An arginine on one helix of this target, an SRPBCC family protein, offers a binder two things at once: a charged tip to pair with and a long stem to lean against.

Target sequence: MSMVKTMKTRQSVVINLSAEEIFAYMSDLENLVDWSGATIAVRKISPGALHVGATLRNTMRFLGRWMDITFEIVEYEPGRCLTIKSLSGATPCLFCYQFEPTGDGGTNVSLETVINLTGRILGLADSVVTNIVRRQIKHDLLTLKDMLEASAVSSRVVTDPERSEG

The starting minibinder, 69 residues long: NDGYVDEDNMTPEEAREADRILLAELRAADEMLSKELAAVKASGKDPELADIFTGALAQIRHDIYSLTQ

This is the structural model for those sequences.
């Protein structure tokens, strides 16, 4: 009997931008290198705009391990959800993003991460691996928030009519 | 229950206790992997595995540092 363990975690962050704005940035998946710490390189395989069935190839490094993983988009609803599933690699994984307006102009961005572990990684307890993954994901979401909110502030200052540079 | 964590429902005290437990686990992992790395390096037979342990230790030590700020 296989000793497959499923790690499942859910984390969220509130970002002070509309769901449409955040989704537009995140749906350009080559942007992952800017905010995802485990992602070293991304190459979009399918041409054109994202759609269900589109694929990309990620070079990732996590816990010292280098991995090349092909991902497929399996859910895509602009401004609402984006789900990415591994097609290859020794560790099947799924990343499900949801975007929910907060009612004050912001968005609650939540990520459900599902990873199927087979055996122990580097002899580490599963709880240790799970917590390292969880901390990396939380850091990534906070990085995304900081980057997007900083960009929005810069744009607002430049275009603020009360701060004309006469 | 199989590693599911809902961080949105933790009190500050629960989060601090979780961090304390995690820090202890990370220090134990550091000790174990440091010994494994030393053994692999002494053997000279598996440089790829040595590189993996080195990278894993770097990530573990980053988390230890972060938790001790």
């Amino acid at each position: 009997m296989s000793m497959v363990k499923t790690m499942k975690t859910r984390q969220s962050v509130v970002i002070n931008l509309s769901a449409e704005e955040i989704f537009a940035y995140m749906s350009d998946l080559e942007n992952l290198v800017d905010w995802s710490g485990a992602t070293i390189a991304v190459r979009k395989i399918s041409p054109g705009a994202l759609h269900v069935g589109a694929t990309l190839r990620n070079t990732m490094r996590f816990l010292g391990r280098w991995m090349d993983i092909t991902f497929e988009i399996v859910e895509y609803e602009p401004g609402r959800c984006l789900t990415i599933k591994s097609l290859s690699g020794a560790t099947p994984c799924l990343f499900c993003y949801q975007f929910e307006p907060t009612g004050d102009g912001g968005t609650n961005v939540s990520l459900e991460t599902v990873i199927n572990l087979t055996g122990r990684i580097l002899g580490l307890a599963d709880s240790v691996v799970t917590n390292i993954v969880r901390r990396q994901i939380k850091h990534d979401l906070l990085t995304l928030k900081d980057m997007l909110e900083a960009s929005a502030v810069s744009s607002r200052v430049v275009t603020d009519p009360e701060r004309s540079e006469g | 229950n199989d590693g599911y964590v809902d961080e949105d429902n933790m009190t500050p005290e629960e989060a601090r206790e979780a961090d304390r437990i995690l820090l202890a686990e990370l220090r134990a992992a550091d000790e174990m992997l440091s010994k494994e790395l030393a053994a692999v390096k002494a053997s000279g037979k598996d440089p790829e595995l040595a590189d993996i342990f080195t990278g894993a230790l770097a990530q573990i030590r980053h988390d230890i540092y972060s938790l001790t700020q």

That arginine is the target's R135. The binder's two helices meet the helix that carries it, along with the target loops around L63 and L122. Each design below makes one swap in the template, meaning the best binder so far. All structures and binding effects here are computed, and none is measured.

## Design 1: D51P

D51, on the binder's second helix, forms a salt bridge with the target's R61. What does proline do in its place?

Prediction: The design is far less likely to bind, by the model, and has no reliable pose. Proline cannot pair with arginine and may also strain the helix.

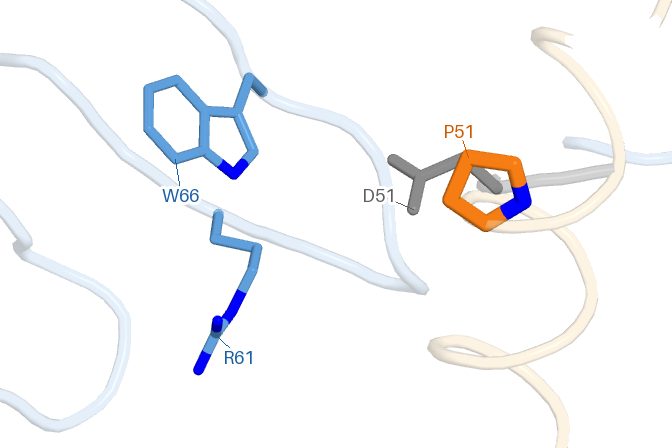
D51P near target R61 and W66, with the old side chain gray, the new one orange and target residues blue. These views use one predicted model apiece and draw its polar contacts as dashes; the text follows the consensus of the predictions, so the two can differ.

## Design 2: Q59I

The binder's Q59 touches target F62, L63 and I132 and hydrogen-bonds to the L63 backbone. How does isoleucine compare?

Prediction: The swap is predicted to impair binding severely, leaving the complex uncertain. Isoleucine's side chain cannot make that hydrogen bond, which may explain the loss.

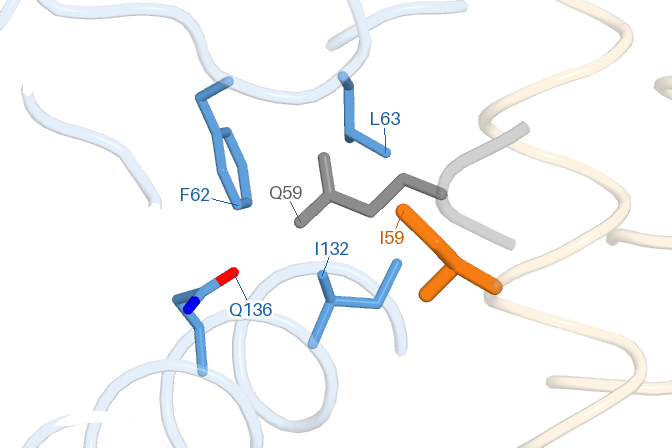
Q59I among target F62, L63, I132 and Q136.

## Design 3: A56R

The binder's small A56 rests against target L63. What happens with arginine here?

Prediction: It comes out far behind, with no dependable placement on the target. A long, charged side chain probably fits poorly against this leucine.

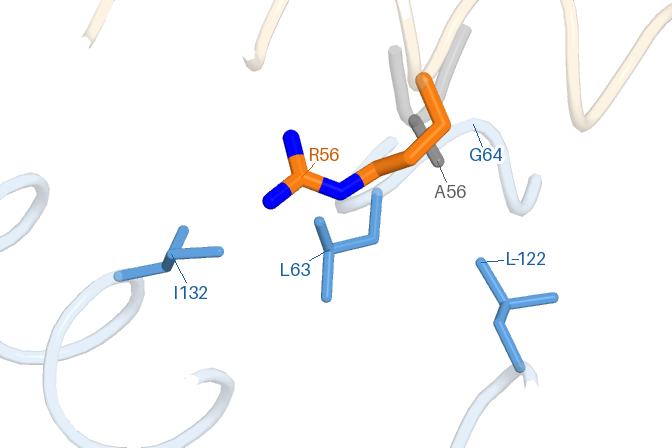
A56R laid onto the template's pose, with target L63, G64, L122 and I132.

## Design 4: Q59Y

Can tyrosine take over from binder Q59, with its three hydrophobic partners and its bond to the target's backbone?

Prediction: This design is less likely to bind, by the model. The pose shifts, and Y59 keeps only target I132. Binder H62 and D63 gain hydrogen bonds to target R135 and N131 respectively, but binder D51 loses its salt bridge. The ring seems unable to reproduce glutamine's fit against the loop.

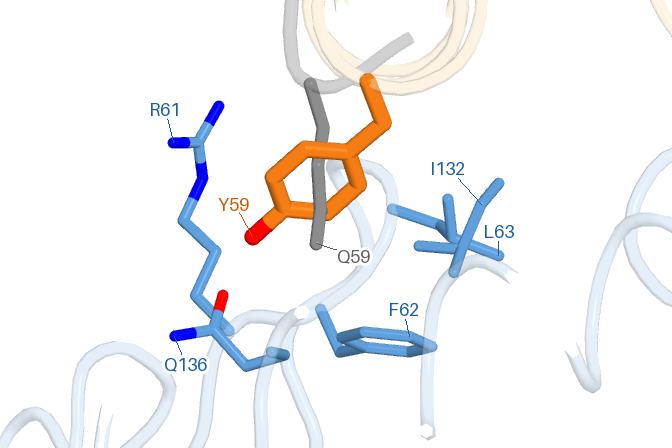
Q59Y with target R61, F62, L63, I132 and Q136.

## Design 5: L67W

Near the binder's C-terminus, L67 lies against target R135. How does the broader tryptophan fare?

Prediction: Tryptophan is predicted to impair binding greatly, and no convincing complex emerges. Aromatic rings can stack on arginine, but this one may be too bulky for the spot.

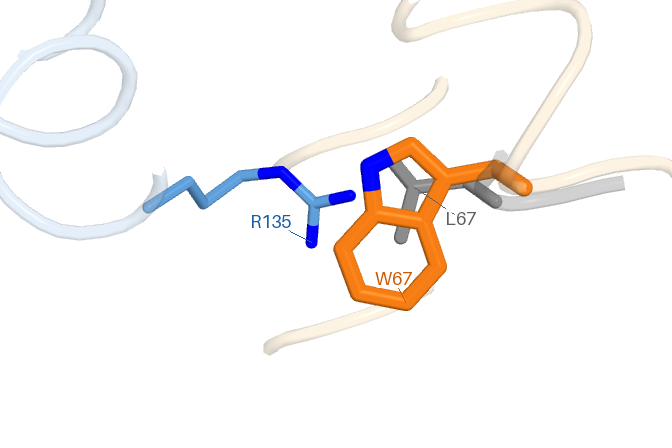
L67W laid onto the template's pose beside target R135.

## Design 6: Q59M

Methionine is flexible and close to glutamine in size. Does it suit the place of binder Q59, against target F62, L63 and I132?

Prediction: The design falls far behind and cannot be placed reliably. Isoleucine, tyrosine and methionine differ in shape but all lack glutamine's amide, suggesting that its bond to the target's backbone matters.

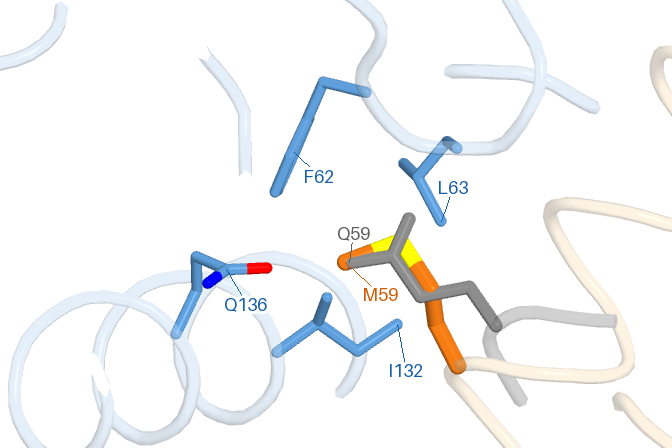
Q59M alongside target F62, L63, I132 and Q136.

## Design 7: D51L

What if helix-friendly leucine replaces binder D51, the salt-bridge partner of target R61?

Prediction: By the model, binding is much less likely, and the pose is unresolved. Since leucine and proline both fare badly, the missing negative charge is a plausible common cause.

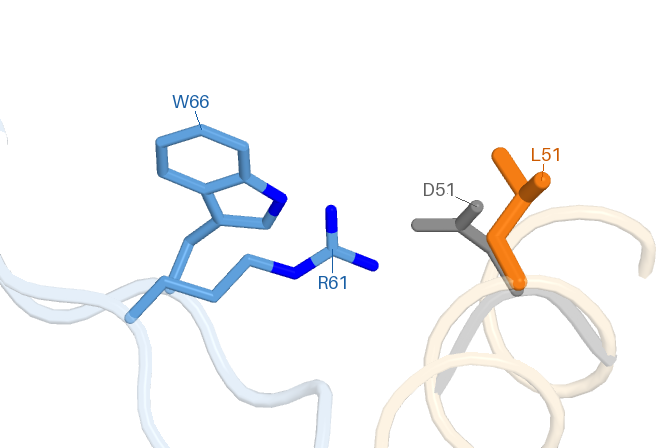
D51L overlaid on the template's pose near target R61 and W66.

## Design 8: E25V

On the binder's first helix, E25 hydrogen-bonds to target S127 and touches V128. What does valine bring?

Prediction: Valine comes out well behind, without a trustworthy pose. Its short, branched side chain offers no hydrogen bond and is less comfortable in a helix, and either could contribute.

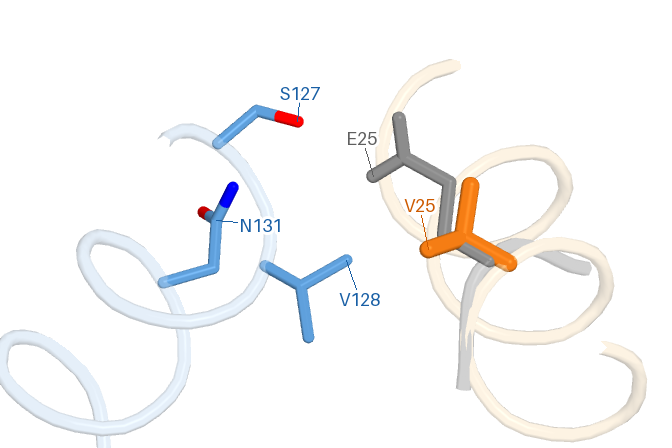
E25V laid onto the template's pose, with target S127, V128 and N131.

## Design 9: A56Y

Binder A56 meets target L63 with just a methyl group. How does tyrosine's uncharged ring do?

Prediction: The swap is predicted to impair binding sharply, with no clear docking arrangement. Together with the arginine result, this points to limited room.

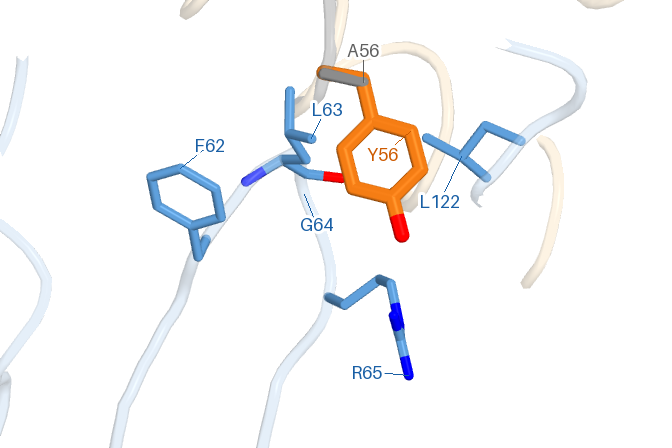
A56Y overlaid on the template's pose among target F62, L63, G64, R65 and L122.

## Design 10: L33F

The binder's L33 makes a hydrophobic contact with target L124. What changes with phenylalanine?

Prediction: The model finds it far less likely to bind and gives no firm pose. Both side chains are hydrophobic, so the ring's size or rigidity is the likelier problem.

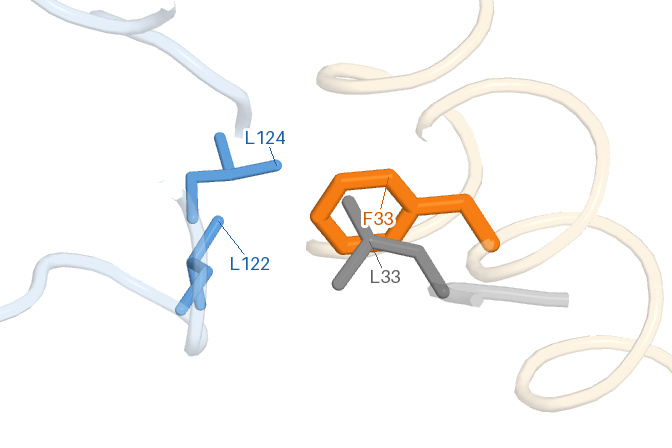
L33F beside target L122 and L124.

## Design 11: D2Q

D2 sits in a loop at the binder's N-terminus and has no lasting contact with the target. Does glutamine make a difference?

Prediction: It finishes far behind the template, and its placement is uncertain. The contacts do not explain this result.

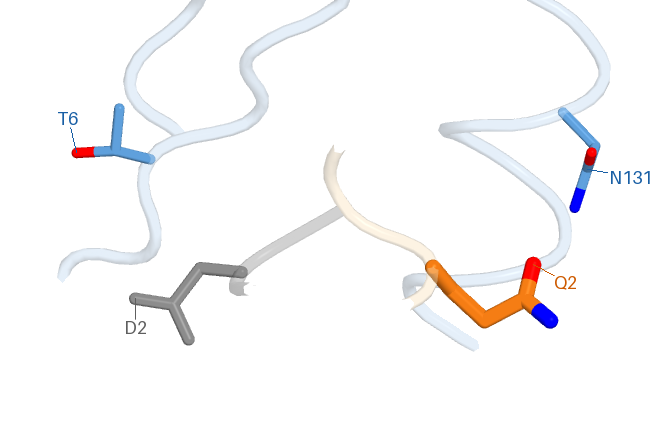
D2Q laid onto the template's pose, with target T6 and N131.

## Design 12: L67P

What happens when proline replaces binder L67, which touches target R135 from the end of the second helix?

Prediction: Proline is predicted to impair binding. P67 makes no consistent target contact, and the binder loses S66's hydrogen bond to R135 and D51's salt bridge, though its D63 backbone gains a bond to R135. Proline may disturb the helix end, and like tryptophan it seems a poor match for leucine's shape.

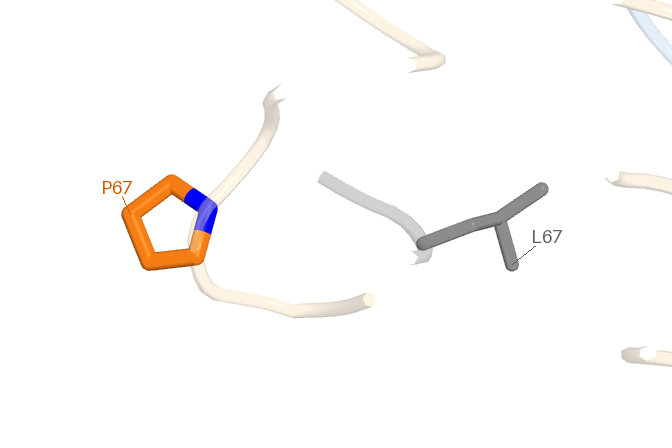
L67P, with the template laid onto the new pose and no target residue close enough to draw.

## Design 13: E25Q

Binder E25 contacts target S127 and V128. How does glutamine, similar in shape but neutral, compare?

Prediction: The design comes out far ahead and becomes the template. Q25 still touches target V128 but hydrogen-bonds to N131 instead of S127. Elsewhere, binder V5 pairs backbone to backbone with target K8 and R10 and also bonds to T9, while binder I52 and Q59 lose contact with target L122 and I132 respectively.

Given the valine result, a long, polar, neutral side chain appears to suit this spot. The new strand pairing may also help, though the contacts do not show how the swap brings it about.

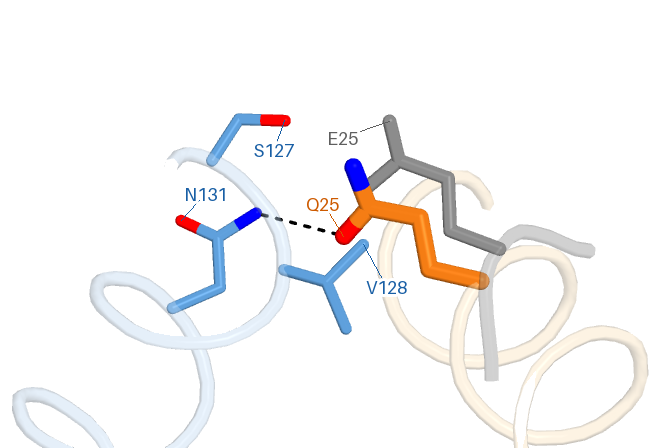
E25Q beside target S127, V128 and N131.

## Design 14: F53G

In the template, now carrying E25Q, F53 leans on target L122. What follows if glycine replaces it?

Prediction: Binding becomes less likely, by the model. G53 has no stable target contact, and binder D51's salt bridge disappears. Lost hydrophobic packing and a more flexible helix are both plausible reasons.

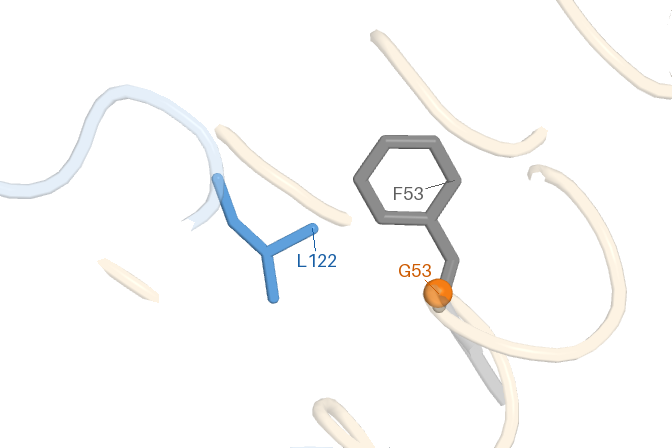
F53G next to target L122.

## Design 15: D63M

The binder's D63 lies against target R135 and forms a salt bridge with it. How does uncharged methionine fare?

Prediction: The swap is predicted to improve binding and joins E25Q in the template. M63 touches target I132, R135 and Q136. Binder Q59 also gains a hydrogen bond to target Q136, and binder D8 meets target R10. Broader packing along the target helix apparently outweighs the lost salt bridge.

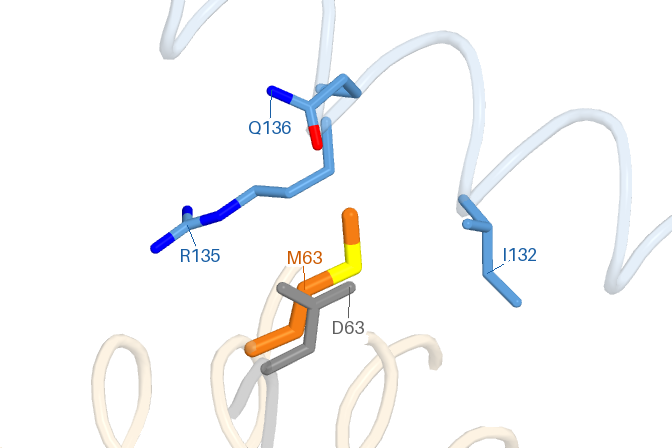
D63M with target I132, R135 and Q136.

## Design 16: L22I

The template's L22 rests on target N131 and R135. What is the effect of its isomer, isoleucine?

Prediction: Isoleucine comes out behind, so leucine stays. I22 keeps both partners, while binder D2 gains a salt bridge to target K5 and binder D8 loses its contact with target R10. Branching nearer the backbone may fit less well, but the contacts give no clear cause.

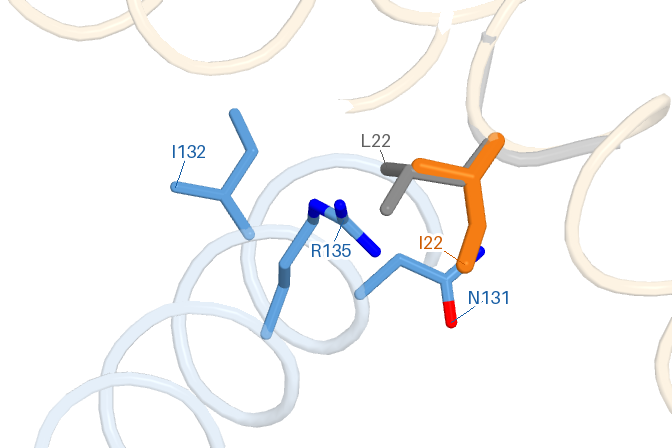
L22I near target N131, I132 and R135.

## What this target wants

The best design of the series is E25Q/D63M, which comes out far ahead of the start in the prediction and has a confidently modelled interface.

Its sequence: NDGYVDEDNMTPEEAREADRILLAQLRAADEMLSKELAAVKASGKDPELADIFTGALAQIRHMIYSLTQ

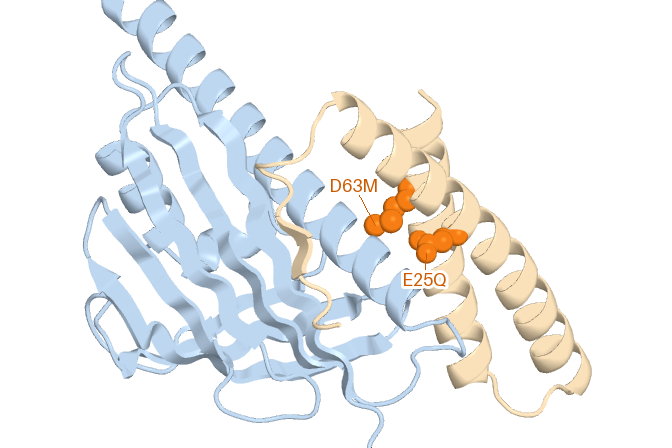
The whole final complex, with the target pale blue, the binder pale orange and the E25Q/D63M side chains as orange spheres.

Along the target helix, the predictions favor hydrophobic packing combined with neutral hydrogen-bonding groups. Binder L22, M63 and L67 surround target R135 while binder S66 bonds to it, and methionine is preferred over an aspartate salt bridge. Binder L26 covers target I132, and binder Q25 reaches target V128 and N131, where glutamine ranks above both glutamate and valine.

Around target R61 to G64, they favor a binder with an acidic D51, a small A56 and a Q59 amide that bonds to the target's backbone, with I52 and I60 adding hydrophobic contact. Against target L122 to L124, the favored binder places hydrophobic M32, L33 and F53. Its residues 4 to 8 also run along the target strand from K8 to S12, held partly by backbone hydrogen bonds, although no swap tests them directly.

The predictions argue against larger side chains at binder positions 33, 56 and 67, proline at 51 or 67, glycine at 53, isoleucine at 22 and, for unclear reasons, glutamine at 2. They reward a hydrophobic swap at position 63, but favor keeping positions 25, 51 and 59 polar.